Engineer: A phenylalanine on a strand stands out at this site, next to a helix bearing methionine and leucine. The target is a fungal thioesterase domain-containing protein: MPRLVFLVQNRLGSVHGGLLATVVDMGGSLALASKGLFATGVSTDINISYISGAKQNEIISVDARCDKLGKTLAFTSVEMTCNGKLVALGRHNKFVAQAYSHPENEIGKK

The starting nanobody, numbered sequentially, is our first reference: QVQLAESGGGLVQAGGSLRLSCAASGRTYQTLKMGWFRQAPGKERDFVAGIIVSNGGTYYADSVKGRFTITRDNYKNTLYLQMDSLKPEDTAVYYCKGIYLDQERLKLLYVWGQGTLVTVSS

A model of the two together, with the target as the first chain:
């Protein structure tokens, strides 16, 4: 299963861009973990579309998936929802060539 | 912090079975993913089996597919590895690993157990 879903509580008034950026960044790392590559690597691109807000203390569901895992580059997507409504969409691309040597990998070294 | 403790290792003859357990204790965090790794003497630590908690998806190293089964009891917060048809090459220290979310800090926590020895004699 190449996807991870997890929950984040919004503890601030309205959802702010810093929270969503952190979730997209973390989501890329988790998406790679879902493919068995330990979450290391350098971000090459993070793009966030802010769709709607969420209220303080609401739970945001985060769906992180790896769209492609190559030898050098990985491409991930992050979808954030609250009460069934879209809050944000993220793209997080990473340079992963050096990550394949990590001893905690679930996949073979390349 | 979360602590992981493995148990169930021991000496077994080839063709036999063992069931490993990994109990989580300490502060409760959202569990994202868990798995088993092993390290034979003089070798690197290798992946064995994993489970994604959100959907229950399981996956295995090719060397153990069909022989090993990973399961998790969400209520007891315990991970299991059922090992059947054991071979001498399965001899290793088996480690439990967990990936957790500290929701308050938005921080990932990577936690390892101390390991349990499995010896498979011919």
């Amino acid at each position: 299963m190449p996807r991870l879903v997890f929950l984040v509580q919004n503890r601030l008034g309205s959802v702010h861009g810093g929270l969503l950026a952190t979730v997209v960044d973390m989501g890329g790392s988790l998406a790679l973990a879902s493919k068995g590559l330990f979450a290391t690597g350098v971000s090459t691109d993070i793009n966030i579309s802010y769709i709607s807000g969420a209220k303080q203390n609401e739970i945001i569901s985060v769906d992180a998936r790896c769209d492609k895992l190559g030898k050098t580059l990985a491409f991930t997507s992050v979808e954030m929802t609250c009460n069934g409504k879209l809050v944000a969409l993220g793209r997080h691309n990473k340079f992963v060539a050096q990550a394949y040597s990590h001893p905690e990998n679930e996949i073979g070294k390349k | 912090q979360v602590q992981l403790a493995e148990s169930g290792g021991g000496l077994v003859q080839a063709g036999g079975s063992l069931r490993l357990s990994c109990a989580a204790s300490g502060r409760t965090y959202q569990t994202l993913k868990m798995g088993w790794f092993r390290q034979a003497p003089g070798k690197e630590r290798d992946f064995v089996a994993g489970i994604i908690v959100s959907n229950g998806g399981t996956y295995y190293a090719d060397s153990v597919k069909g022989r090993f089964t990973i399961t998790r009891d969400n209520y007891k917060n315990t991970l299991y590895l059922q090992m059947d048809s054991l071979k001498p090459e399965d001899t290793a220290v088996y480690y439990c690993k967990g990936i957790y979310l500290d929701q308050e800090r938005l921080k990932l926590l990577y936690v390892w157990g101390q390991g349990t020895l499995v010896t498979v004699s011919s």

Analyst: All structures and binding effects here are computed, not measured.

Engineer: What about the binder's Leu32 to Thr in CDR1, with Gly57 to Thr in CDR2?

Analyst: The mutant ranks about level. The smaller Thr32 trades the target's Phe6 and Leu30 for its Leu4. Position 57 makes no lasting contact either way.

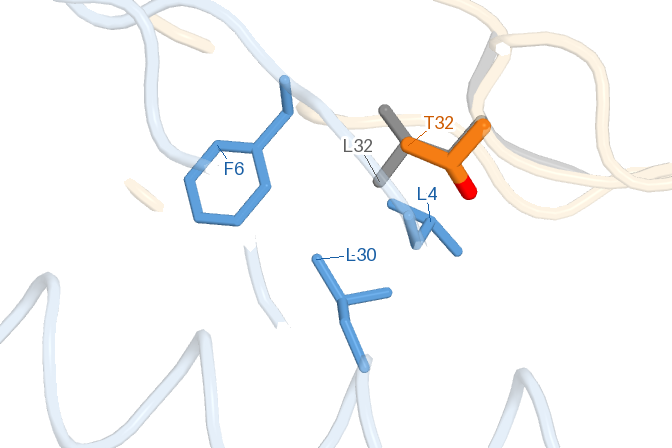
Leu32 to Thr near target Leu4, Phe6 and Leu30, with the old side chain gray, the new orange and the target blue. The close-ups each come from a single predicted structure, whose polar contacts are dashed; the text follows the consensus of the predictions, so the two can differ.

Engineer: And Leu32 to Thr with Leu101 to Phe in CDR3?

Analyst: Predicted binding hardly changes. Thr32 touches target Leu4 and Leu30. Phe101 keeps target Phe6 and Met26 and adds Val8, which binder Leu106 loses, so the changes may cancel.

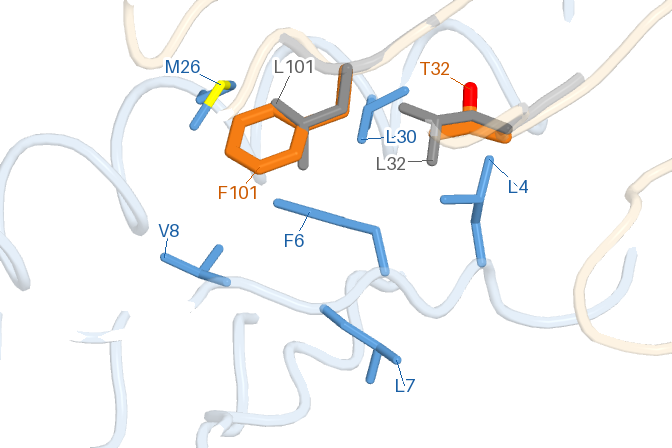
Leu101 to Phe and Leu32 to Thr near target Phe6, Val8, Met26 and Leu30.

Engineer: Lys97 to Gly and Leu106 to Met, both in CDR3?

Analyst: They are predicted to diminish binding sharply. In the reference, Lys97 forms a salt bridge with target Glu104, and Leu106 lies against target Val8, Leu19 and Thr22. The mutant has no reliable placement, and either edit could be responsible.

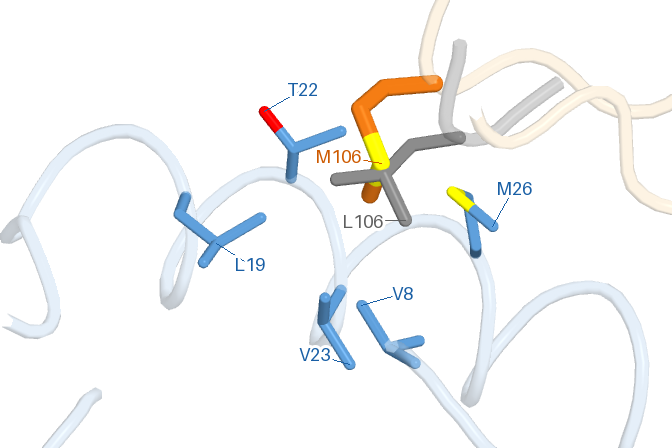
Leu106 to Met near target Val8, Leu19 and Thr22.

Engineer: What does Lys33 to Gly do in CDR1?

Analyst: It ranks far lower. Lys33 touches target Ala33, hydrogen-bonds to its backbone and pairs with target Glu106. Glycine removes the side chain and adds flexibility, which may explain why no convincing complex emerges.

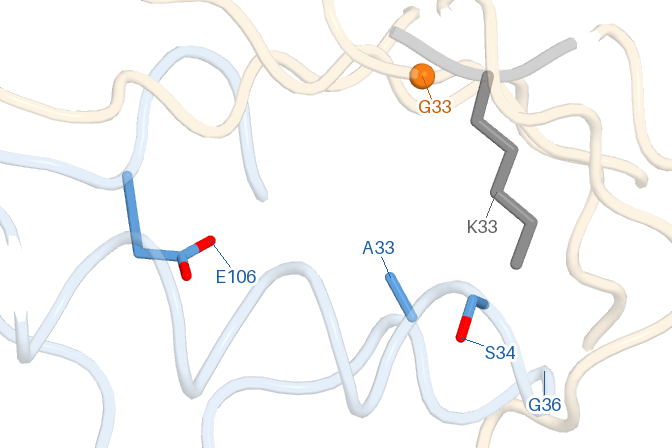
Lys33 to Gly near target Ala33 and Glu106.

Engineer: How about Leu32 to Thr with Lys33 to Ile?

Analyst: This comes out far ahead in the prediction and becomes the reference. The binder shifts, and Thr32 keeps target Leu30. Ile33 gives up the salt bridge to nestle among target Leu4, Leu30, Ala33, Ser34 and Phe38, while framework Phe37 and Phe47 also reach Phe38. This largely nonpolar patch plausibly suits isoleucine, though neither edit is isolated.

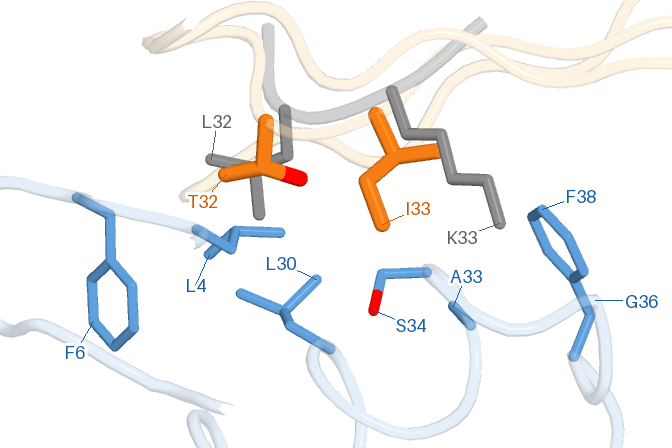
Lys33 to Ile and Leu32 to Thr near target Leu30, Ala33 and Phe38.

Engineer: Gln30 to Glu in CDR1, with Ile33 back to Lys?

Analyst: The pair is expected to hurt badly. Gln30 had rested on target Phe6 and Leu7, hydrogen-bonding to Leu7's backbone, and Ile33 had filled the nonpolar patch. Charge at either spot may be costly, but the mutant's placement is too uncertain to tell.

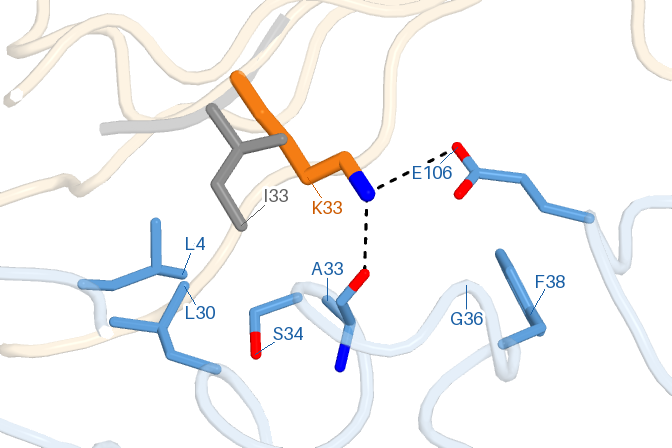
Ile33 to Lys near target Leu30, Phe38 and Glu106.

Engineer: Thr32 back to Leu, with Asn55 to Asp in CDR2?

Analyst: That is far inferior by the score. Leu32 regains target Phe6, but binder Gln30 loses it and Ile33 loses target Leu30, perhaps through crowding. Asn55 had hydrogen-bonded to the backbone of target Arg3, which Asp55 only grazes despite its opposite charge.

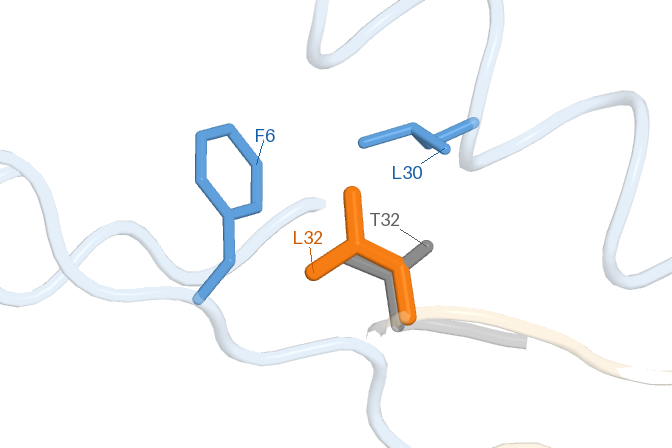
Thr32 to Leu near target Phe6 and Leu30.

Engineer: What of Leu101 to Phe with Glu104 to Asp, both in CDR3?

Analyst: They are predicted to boost binding, and both carry forward. Leu101 touched only target Met26, whereas the broad ring also reaches Phe6 and Val8. The binder's Glu104 merely brushed target Arg11, but the shorter Asp104 forms a salt bridge with it. Either or both may contribute.

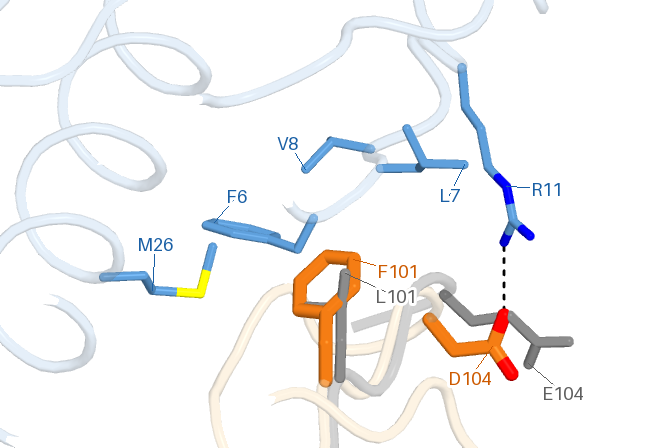
Leu101 to Phe and Glu104 to Asp near target Phe6, Val8, Arg11 and Met26.

Engineer: And Gln30 to Ile?

Analyst: It falls far behind in the prediction. Isoleucine's side chain cannot hydrogen-bond, and this position loses its hold on target Phe6 and Leu7. Glutamine's amide probably anchors CDR1 to that strand's backbone.

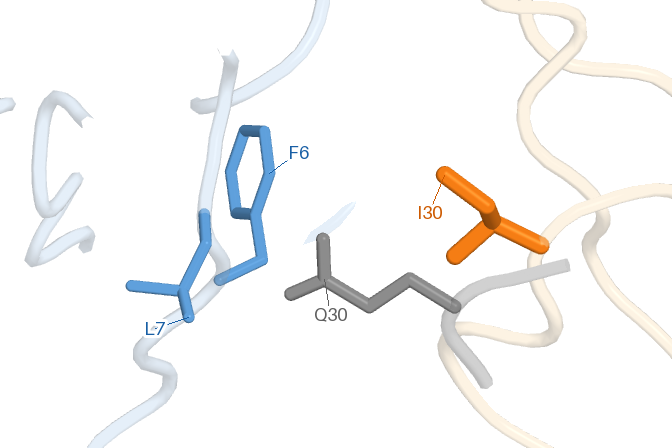
Gln30 to Ile near target Phe6 and Leu7.

Engineer: Tyr59 to Ser, in CDR2?

Analyst: The mutant ranks lower. Tyr59 hydrogen-bonds to the backbone of target Ala33 and covers Ser34 and Lys35. Serine keeps a hydroxyl but seems too short, only skimming target Ser34 and Gly36.

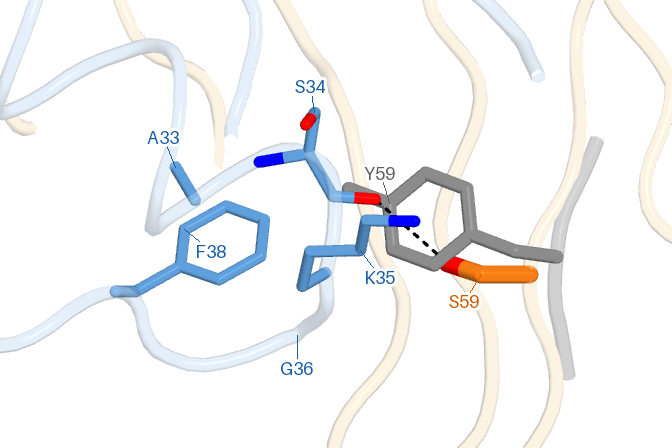
Tyr59 to Ser near target Ala33, Ser34 and Lys35.

Engineer: Ser54 to Val, also in CDR2?

Analyst: It is expected to help, and joins the reference. Serine's hydrogen bond to the backbone of target Val5 goes, but valine lies against both Leu4 and Val5, and binder Asn55 gains a hydrogen bond to Leu4's backbone. A small hydrophobic group apparently suits this strand.

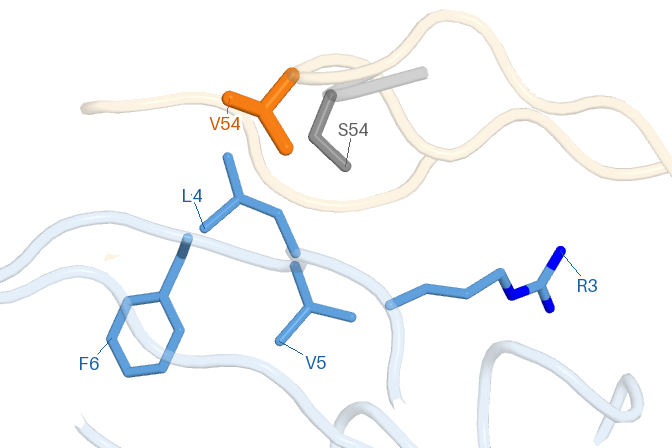
Ser54 to Val near target Leu4 and Val5.

Engineer: Tyr59 to Phe, with Tyr110 to Gln in CDR3?

Analyst: Together they rank much lower. Phe59 still touches target Ala33 and Ser34 but lacks the hydroxyl for the backbone bond. Tyr110 covered target Phe38, Ala39 and Thr40, whereas Gln110 scarcely reaches Phe38. Both losses could matter.

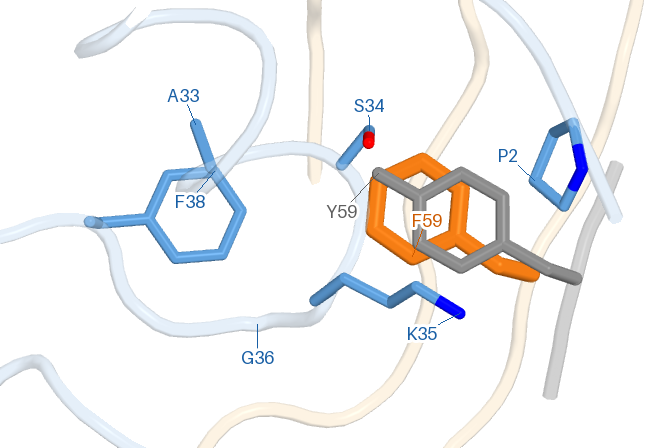
Tyr59 to Phe near target Ala33 and Ser34.

Engineer: Tyr59 to Met, with Leu108 to Gly in CDR3?

Analyst: These are predicted to diminish binding greatly, and no dependable arrangement appears. Methionine cannot supply tyrosine's hydroxyl, and glycine removes the side chain resting on target Met26 and Leu30. The effects cannot be separated.

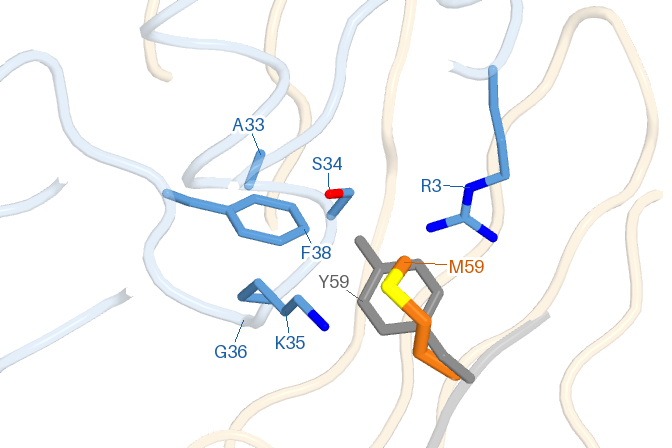
Tyr59 to Met, overlaid on the reference pose near target Ala33 and Ser34.

Engineer: What about Leu108 to Ile?

Analyst: By the score it is far inferior. Ile108 still touches target Met26 and Leu30, so its own contacts don't explain the drop. Binder Ile33 loses target Leu30 and Val54 loses Leu4, suggesting that branching nearer the backbone disturbs the wider fit.

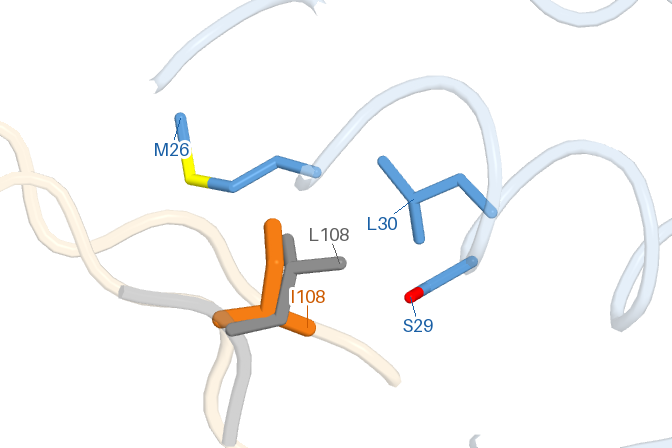
Leu108 to Ile near target Met26 and Leu30.

Engineer: Phe101 to Trp with Leu108 to Ile?

Analyst: That comes out far behind in the prediction, without a trustworthy pose. Tryptophan might overfill phenylalanine's space among target Phe6, Val8 and Met26, but Ile108 alone already ranks far lower, so tryptophan's effect is unclear.

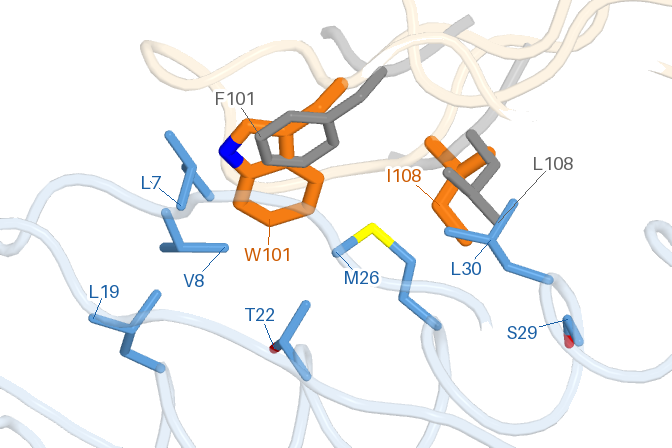
Phe101 to Trp and Leu108 to Ile near target Val8, Met26 and Leu30.

Engineer: Ile52 to Val in CDR2, with Tyr110 to Ser?

Analyst: They are expected to hurt severely, and the model cannot place the binder with confidence. Both shorten contacting side chains, Ile52 on target Val5 and Tyr110 on the target's Phe38 loop, so lost packing is a plausible cause.

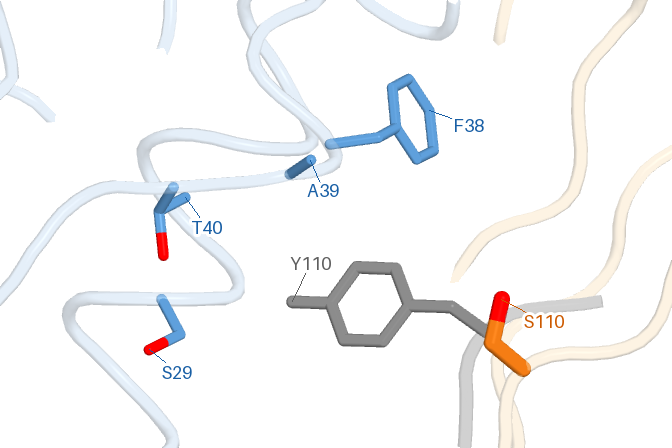
Tyr110 to Ser near target Phe38, Ala39 and Thr40.

Engineer: Which design is best overall?

Analyst: The one carrying Thr32, Ile33, Val54, Phe101 and Asp104, which ranks far above the start and has a confidently predicted interface: QVQLAESGGGLVQAGGSLRLSCAASGRTYQTTIMGWFRQAPGKERDFVAGIIVVNGGTYYADSVKGRFTITRDNYKNTLYLQMDSLKPEDTAVYYCKGIYFDQDRLKLLYVWGQGTLVTVSS

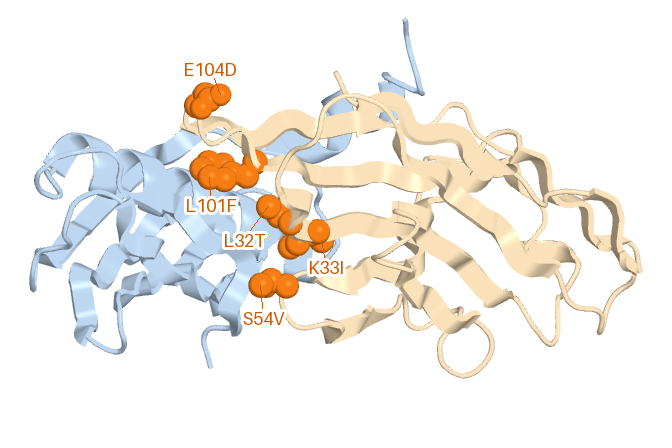
The final complex, with the target pale blue, the binder pale orange and changed side chains as orange spheres.

Engineer: So what does this target want?

Analyst: The predictions favor a hydrophobic center, with binder Ile33 on target Leu30 and Phe38 beside a small Thr32, Phe101 on target Phe6, Val8 and Met26, and Leu108 on target Met26 and Leu30. Binder Val54 covers target Leu4 and Val5, and Tyr110 lies along the Phe38 loop. Around these, they favor binder Gln30, Asn55 and Tyr59 hydrogen-bonding to target backbone, and an acidic Asp104 facing target Arg11. They disfavor glycine at 33, isoleucine at 30 or 108, and serine at 59. Shrinking Tyr110 or removing Lys97's side chain also looks risky, though that evidence comes only from paired edits.